Side-chain replacements in a minibinder against a Bacillota PAS domain protein

The binder covered a largely hydrophobic surface of its target, a PAS domain-containing protein from Bacillota, where a helical segment runs alongside a set of beta strands. This minibinder had 64 residues, forming an arginine-rich tail and three helices, the first of which lay against both the target's helices and its strands. All complexes were modeled, and every binding outcome is a prediction, not a measurement.

Target sequence: MGKKTKEQLLSELLVLQKELEKKVQHQDQMIRRFQMLTANESLFSQIIDFCPYPIAVFTPQGVLETVNDAFSAATGADGEELGDRKLSIYDCISNNVELDSAIRQVFAGKNQFLDNLKNPLTGFEGLKKKTELPLKGYRKAIIFPIPAEGGLIMHGVAVFTI

Starting binder, the initial parent sequence: RRRRRRRFSGRYSRFQLKILYQLIRALEQAGDFEVAERIRSILRRHGLASLLEDIARIFDSFFQ

This is the structural model for those sequences.
């Protein structure tokens, strides 16, 4: 009564295996759905370009990998053009000690909230025509780390607000 | 006006979702709840709310 045959044990194991396979398949389908949406880039790009604040995504070496439309409008810089020039965010902010320090601390895993910044985007404006002036005075920054698998911080994101 | 946004892996997709989660939190902490809620709504309409919650648990464990 309490002892099962080999056939009963095999049947129970097969049922459990099928249940596990279903759960794995569902998780895989959800991951593939998100990958398909983001591989098209329309959703991710729509969201960061919907944000009215300049956004920059950068590596520990300071390489700008992605910027949104608000960043491009404020600086005159295209994210692909910045990457092609091998510009470092550290070169663009070298005269802003608070911003430079905050960006470096982001790779230690700390969110950074800065206010009272003075013209934090002017170092990037060297890519604009010199007769153009910024339309908005961004004075605040929110900077946060993006951990990779395993917890190492491989990216930082800066958002500039008013 | 061409943007380079191709050649993504599965790690890159989770990376984008991590950015969106942190962006939403940053906007809320800055008091811009309207923009944050609109971003959440876009993600919800595409069926991604549960993935965002999974990402939130990663950040909860990371910032412990």
């Amino acid at each position: 009564m309490g002892k099962k045959t080999k056939e009963q044990l095999l049947s129970e194991l097969l049922v459990l295996q099928k249940e596990l396979e279903k759960k794995v398949q569902h998780q895989d389908q959800m991951i593939r759905r998100f990958q398909m949406l983001t591989a098209n880039e329309s959703l991710f790009s729509q969201i960061i370009d919907f944000c009215p604040y300049p956004i920059a995504v950068f590596t520990p070496q300071g390489v700008l990998e992605t910027v949104n439309d608000a960043f491009s409008a404020a600086t005159g810089a295209d994210g692909e053009e910045l990457g092609d020039r091998k510009l470092s965010i550290y070169d663009c902010i070298s005269n802003n000690v608070e911003l430079d320090s905050a960006i470096r601390q982001v790779f230690a895993g700390k969110n950074q909230f800065l206010d009272n910044l003075k013209n934090p985007l002017t170092g990037f404006e060297g890519l604009k025509k010199k007769t153009e002036l910024p339309l908005k005075g961004y004075r605040k920054a929110i900077i946060f780390p993006i951990p990779a698998e395993g917890g190492l911080i491989m990216h930082g994101v800066a958002v500039f607000t008013i | 006006r061409r943007r380079r946004r191709r050649r993504f892996s599965g790690r890159y997709s989770r990376f984008q979702l991590k950015i969106l989660y942190q962006l939403i939190r940053a906007l809320e902490q800055a008091g811009d709840f309207e923009v944050a809620e609109r971003i959440r709504s876009i993600l919800r309409r595409h069926g991604l709310a549960s993935l965002l919650e999974d990402i939130a648990r990663i950040f909860d464990s990371f910032f412990q």

1. Our calculations indicated that R5Q+F63I was neutral toward complex formation. The tail's Arg5 had only grazed target Glu41 and Ser45, and glutamine found no lasting partner. At the binder's other end, Phe63 had rested on target Pro145, whereas isoleucine just reached Pro147. The binder shifted and gained contacts elsewhere, including Leu23 with target Phe144, which may have offset the loss.

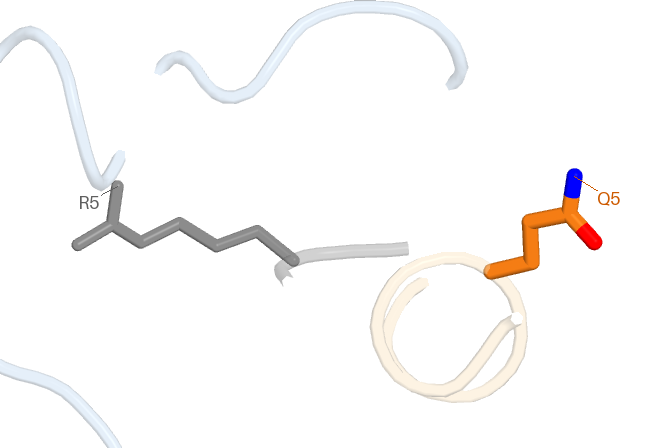
R5Q, with the old binder laid onto the new pose and no target residue near enough to draw; close-ups show old side chains in gray, new ones in orange and target residues in blue. Here and below, any dashes link polar atoms that lie close in one sampled model; the text goes by what most predictions agree on, which may be fewer bonds.

2. Relative to the parent sequence, S50M gave an equivalent predicted binder. Ser50, in the third helix, had brushed target Met30. Methionine offered more hydrophobic surface but settled against nothing on the target.

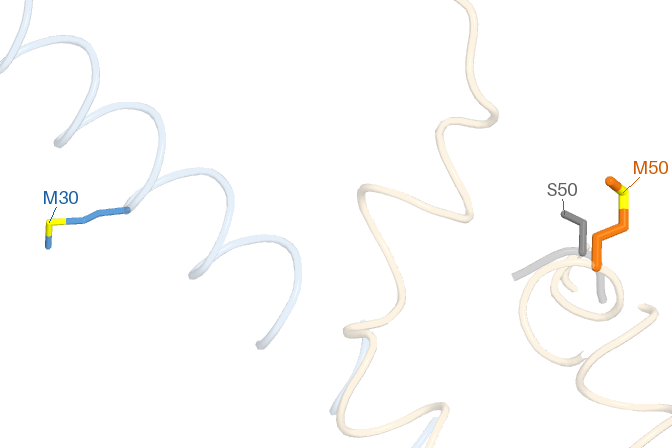
S50M beside target Met30.

3. The R2N+K18I mutant was predicted to bind less avidly than the parent sequence. In the first helix, Lys18 had lain against target Ile146 and hydrogen-bonded to the backbone of Pro147; isoleucine kept only the hydrophobic contact. Asn2 lost the tail's faint contact with target Asp78, and the binder shifted. Neither replacement could be blamed individually.

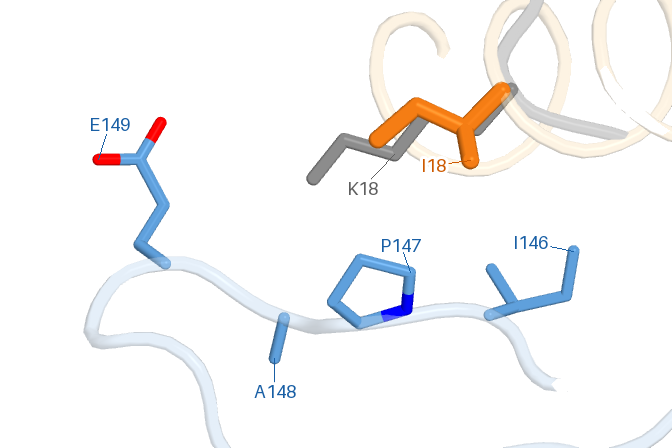
K18I with target Ile146, Pro147, Ala148 and Glu149.

4. For H46N, computed binding was essentially unaltered. His46, in the second helix, had leaned on target Leu43, which the smaller asparagine scarcely reached. That contact apparently contributed little.

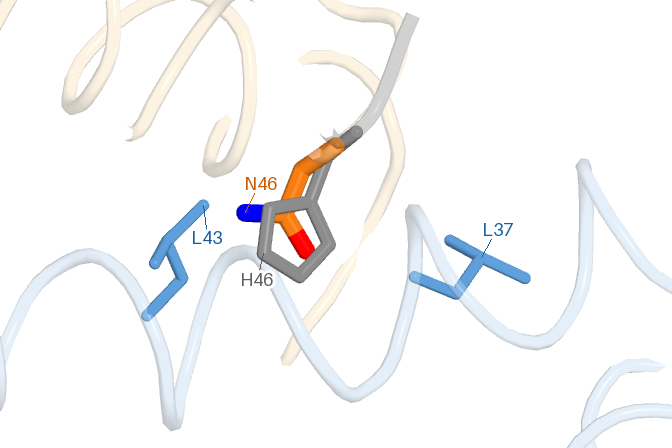
H46N with target Leu37 and Leu43.

5. The calculations indicated that L17W+F63L disfavored complex formation. Tryptophan retained the first helix's contact with target Phe34, but Leu63 lost hold of target Pro145. The binder moved, its Leu51 reaching target Met30 while its Ile19 left target Val57 and Val157. The bulky indole may have levered the helix off the strands, though its effect was not isolated.

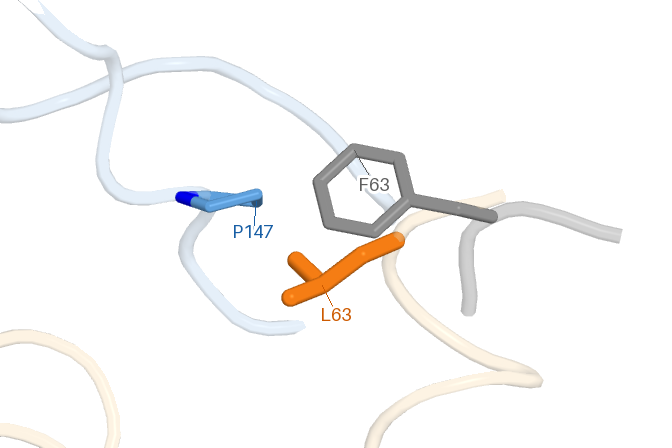
F63L near target Pro147, with the old binder laid onto the new pose.

6. I19V left the binder about equal to the parent sequence in predicted affinity. Ile19 sat in a hydrophobic hollow formed by target Phe44, Val57, Ile146 and Val157. Valine, also branched and nonpolar but a carbon shorter, kept all except Val57, and the binder's Leu51 and Phe63 picked up contacts. The hollow seemed to tolerate slight underfilling.

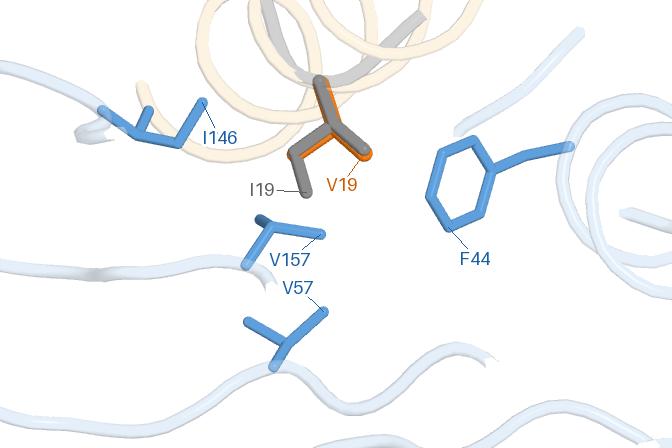
I19V among target Phe44, Val57, Ile146 and Val157.

7. The F15W mutant was expected to bind less avidly than the parent sequence. Phe15, in the first helix, had contacted both Ile146 and His155 on the target's strands. Tryptophan kept only His155, and the binder shifted, suggesting that the larger ring could not sit where the phenyl had.

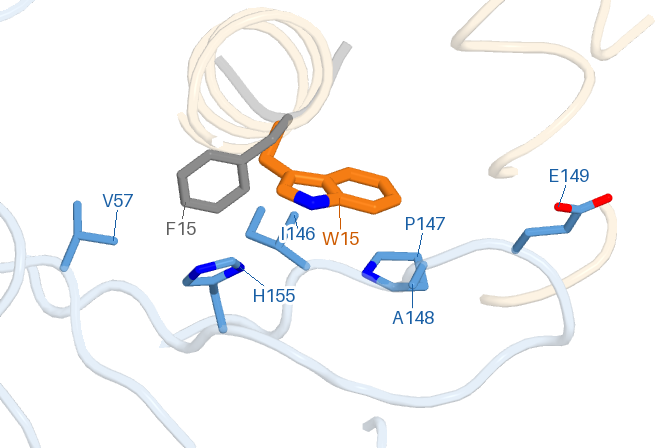
F15W with target Val57, Ile146, Pro147, Ala148, Glu149 and His155.

8. For S13H+L43H, computed binding was much weaker. Ser13 had fitted against target Phe34 and Gln35, and the binder's Leu43, in the second helix, against target Ile47. The mutant could not be placed reliably, so its contacts are unknown. Histidine might have crowded the small serine's site, brought unwelcome polarity to the leucine's, or both.

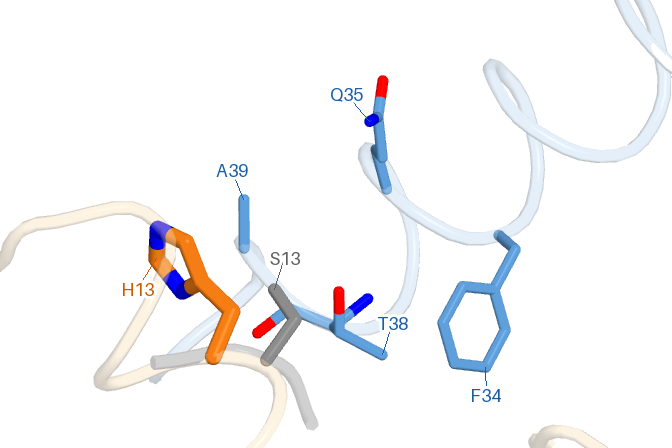
S13H with target Phe34, Gln35, Thr38 and Ala39.

9. By our calculations, Q22R was neutral toward complex formation. Gln22 projected from the first helix onto target Phe144 and Ile146. Arginine preserved those contacts and added hydrogen bonds to target Asn111 and the Pro145 backbone. Their benefit may have been spent on desolvating and ordering a long, charged side chain.

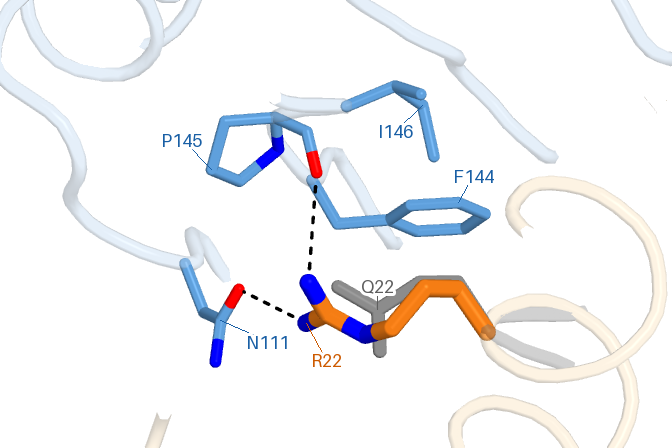
Q22R with target Asn111, Phe144, Pro145 and Ile146.

10. Relative to the parent sequence, Q22G made a better predicted binder. Glycine gave up the glutamine's contact with target Ile146 and only skimmed Phe144, while the neighboring binder Leu23 gained target Cys51. Glycine usually destabilizes a helix, but here removing a long side chain may have let the helix seat more comfortably on the strands. This mutant became the parent sequence.

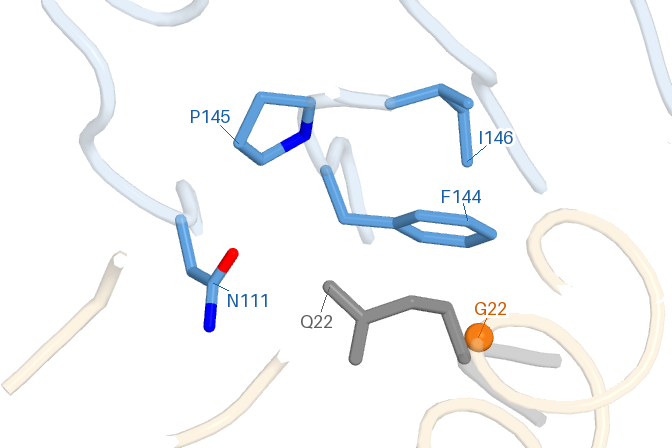
Q22G with target Asn111, Phe144, Pro145 and Ile146.

11. The F8L+L51F mutant was predicted to bind about as well as its Gly22 parent sequence. Tail position 8 had no persistent partner with either side chain. In the third helix, Phe51 reached target Arg33, where leucine had held nothing. The binder shifted, with Ile58 replacing Phe59 against target Pro147, for no apparent net gain.

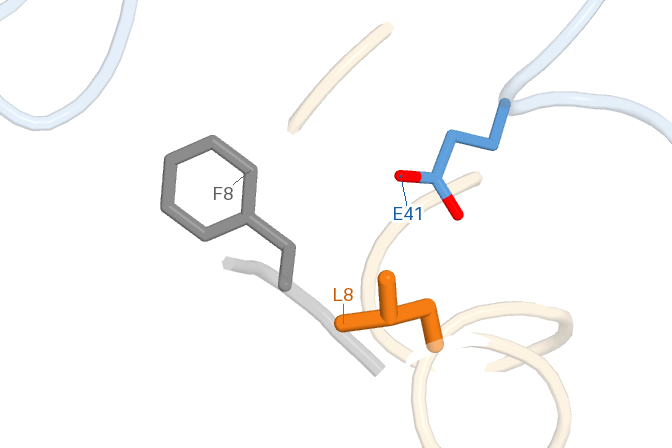
F8L near target Glu41, with the old binder laid onto the new pose.

12. For R6N+L23P, computed binding was far weaker, and no trustworthy arrangement of the complex emerged. The tail's Arg6 had held no stable contact, whereas Leu23 had nestled among target Cys51, Ile55 and Val159. Proline was the likelier culprit, since it would both vacate that hydrophobic site and interrupt the first helix's backbone hydrogen bonding, but it was not tested alone.

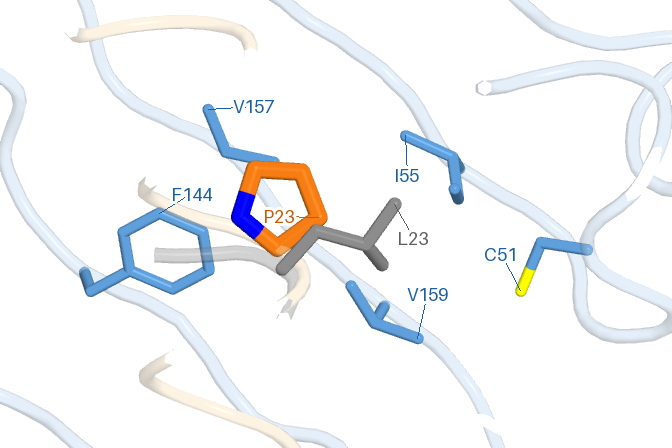
L23P with target Cys51, Ile55, Phe144, Val157 and Val159.

13. Our calculations showed R2H+R4A to be neutral toward complex formation. Neither tail position engaged the target consistently before or after, so these positive charges appeared dispensable.

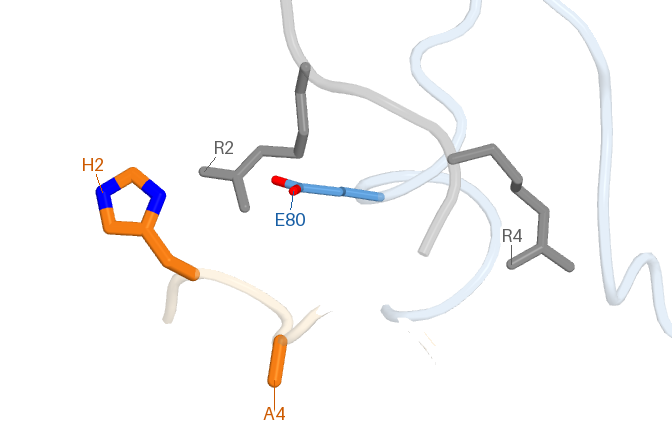
R2H+R4A near target Glu80, with the old binder laid onto the new pose.

14. Compared with the parent sequence, K18L+A26N produced a better predicted binder. Ala26, in the first helix, had touched target Ile142. Asparagine extended this to Phe113 and Phe144 and hydrogen-bonded to target Asn111, its short amide suiting a spot where polar and nonpolar surface meet. Leu18 stayed on target Ile146 without lysine's backbone hydrogen bond, so that bond, also lost in mutant 3, was not indispensable. Binder Ala30 gained target Phe113 and Ile142, and binder Val35 gained Tyr53, while contacts with target Phe50 and Cys51 were lost. The credit could not be divided, and both replacements joined Q22G in the parent sequence.

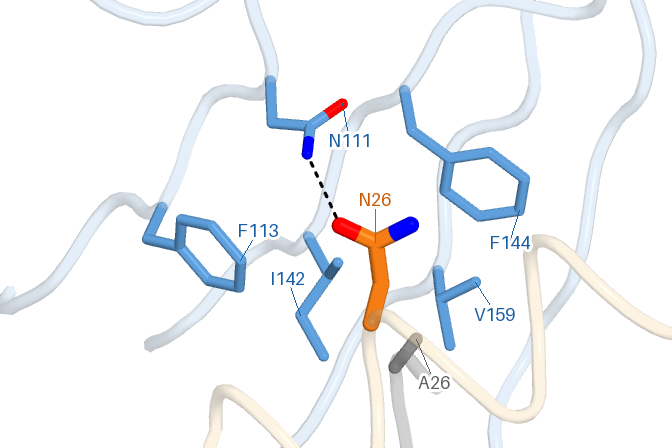
A26N with target Asn111, Phe113, Ile142, Phe144 and Val159.

15. The Q16E+F62L mutant was expected to bind less avidly than this new parent sequence. Gln16, in the first helix, had contacted target Thr38 and Phe44; glutamate kept only Phe44. Phe62, in the third, had spanned target Pro147, Gly151 and Ile153; leucine kept only Pro147. Binder Leu48 gained target Leu37, but a charge beside hydrophobic surface, the missing ring, or both could have outweighed that.

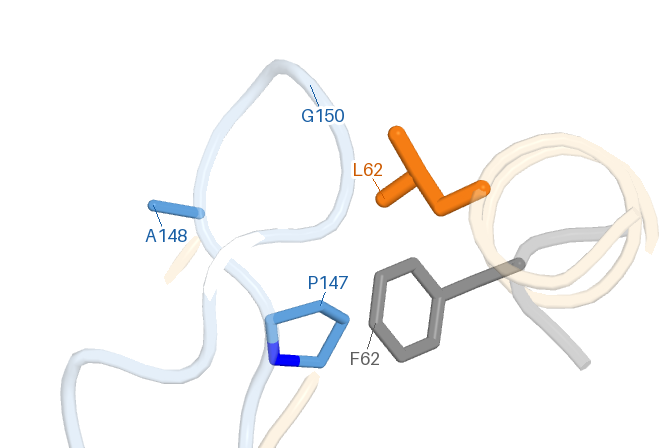
F62L with target Pro147, Ala148 and Gly150, the old binder laid onto the new pose.

16. For F8S+S50E, computed binding was about the same. Neither position held the target steadily in either sequence, which probably explained why losing an aromatic ring and adding a charge mattered so little.

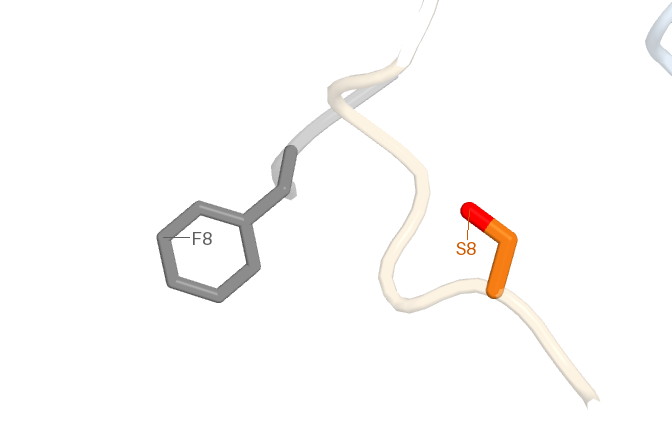
F8S, with the old binder laid onto the new pose and no target residue close enough to draw.

17. The calculations indicated that S50E+A56G was neutral toward complex formation. Unlike serine, Glu50 this time lay against target His26 and hydrogen-bonded to it, and binder Leu48 reached target Leu37. Position 56, also in the third helix, remained unengaged. The hydrogen bond, absent in mutant 16, was probably a marginal one.

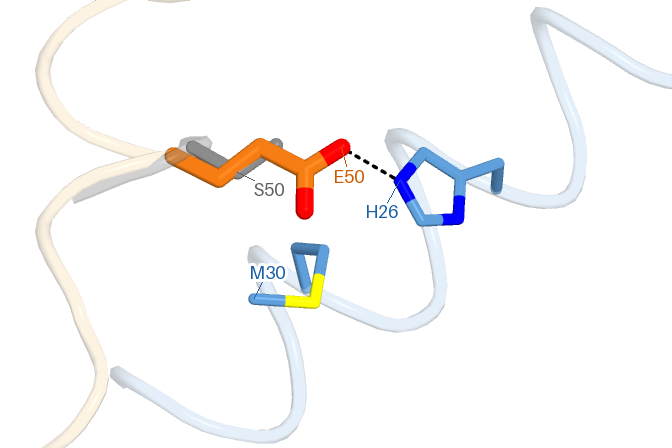
S50E with target His26 and Met30.

18. Relative to the parent sequence, R2K gave an equivalent predicted binder. Arg2 had no regular partner, and lysine, which kept the tail's charge, made only glancing contact with target Glu80.

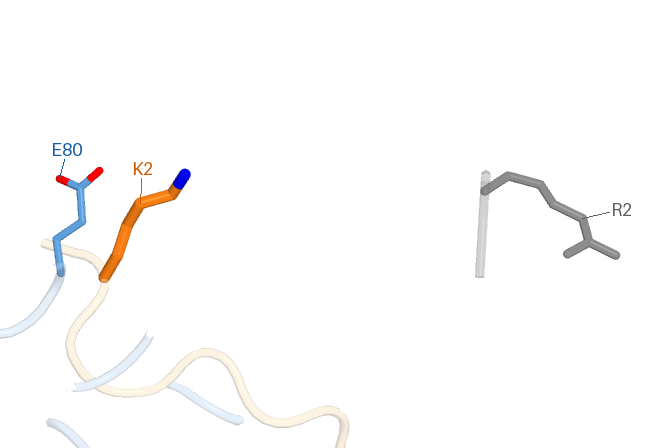
R2K near target Glu80, with the old binder laid onto the new pose.

The best design was mutant 14, carrying K18L+Q22G+A26N, all in the first helix. It was predicted to bind far better than the starting design, with a confidently modeled interface.

Final sequence: RRRRRRRFSGRYSRFQLLILYGLIRNLEQAGDFEVAERIRSILRRHGLASLLEDIARIFDSFFQ

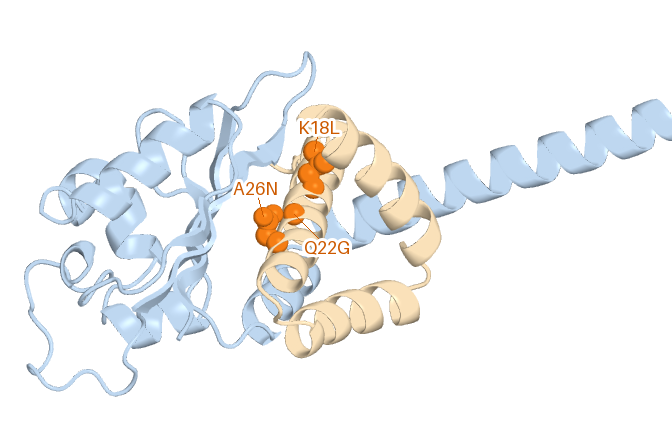
The final complex, with the target in pale blue, the binder in pale orange and side chains that differ from the start as orange spheres.

Overall, the predictions favored a first helix with closely fitted hydrophobic side chains: Phe15 against target Ile146 and His155, isoleucine or valine at 19 in the hollow by target Phe44, and Leu23 on target Ile55. Along the same helix they favored glycine at 22 and, as a pair, leucine at 18 with an asparagine at 26 that could bond to target Asn111. In the supporting helices, the best model kept binder Leu43 on target Ile47 and binder Phe62 over the surface around target Pro147.

The predictions argued against tryptophan at 15. From paired replacements, they also cautioned against proline at 23, histidine at 13 or 43, tryptophan at 17, glutamate at 16 and a smaller residue at 62. The tail and position 50 offered little, and added hydrogen bonds alone did not ensure better predicted binding.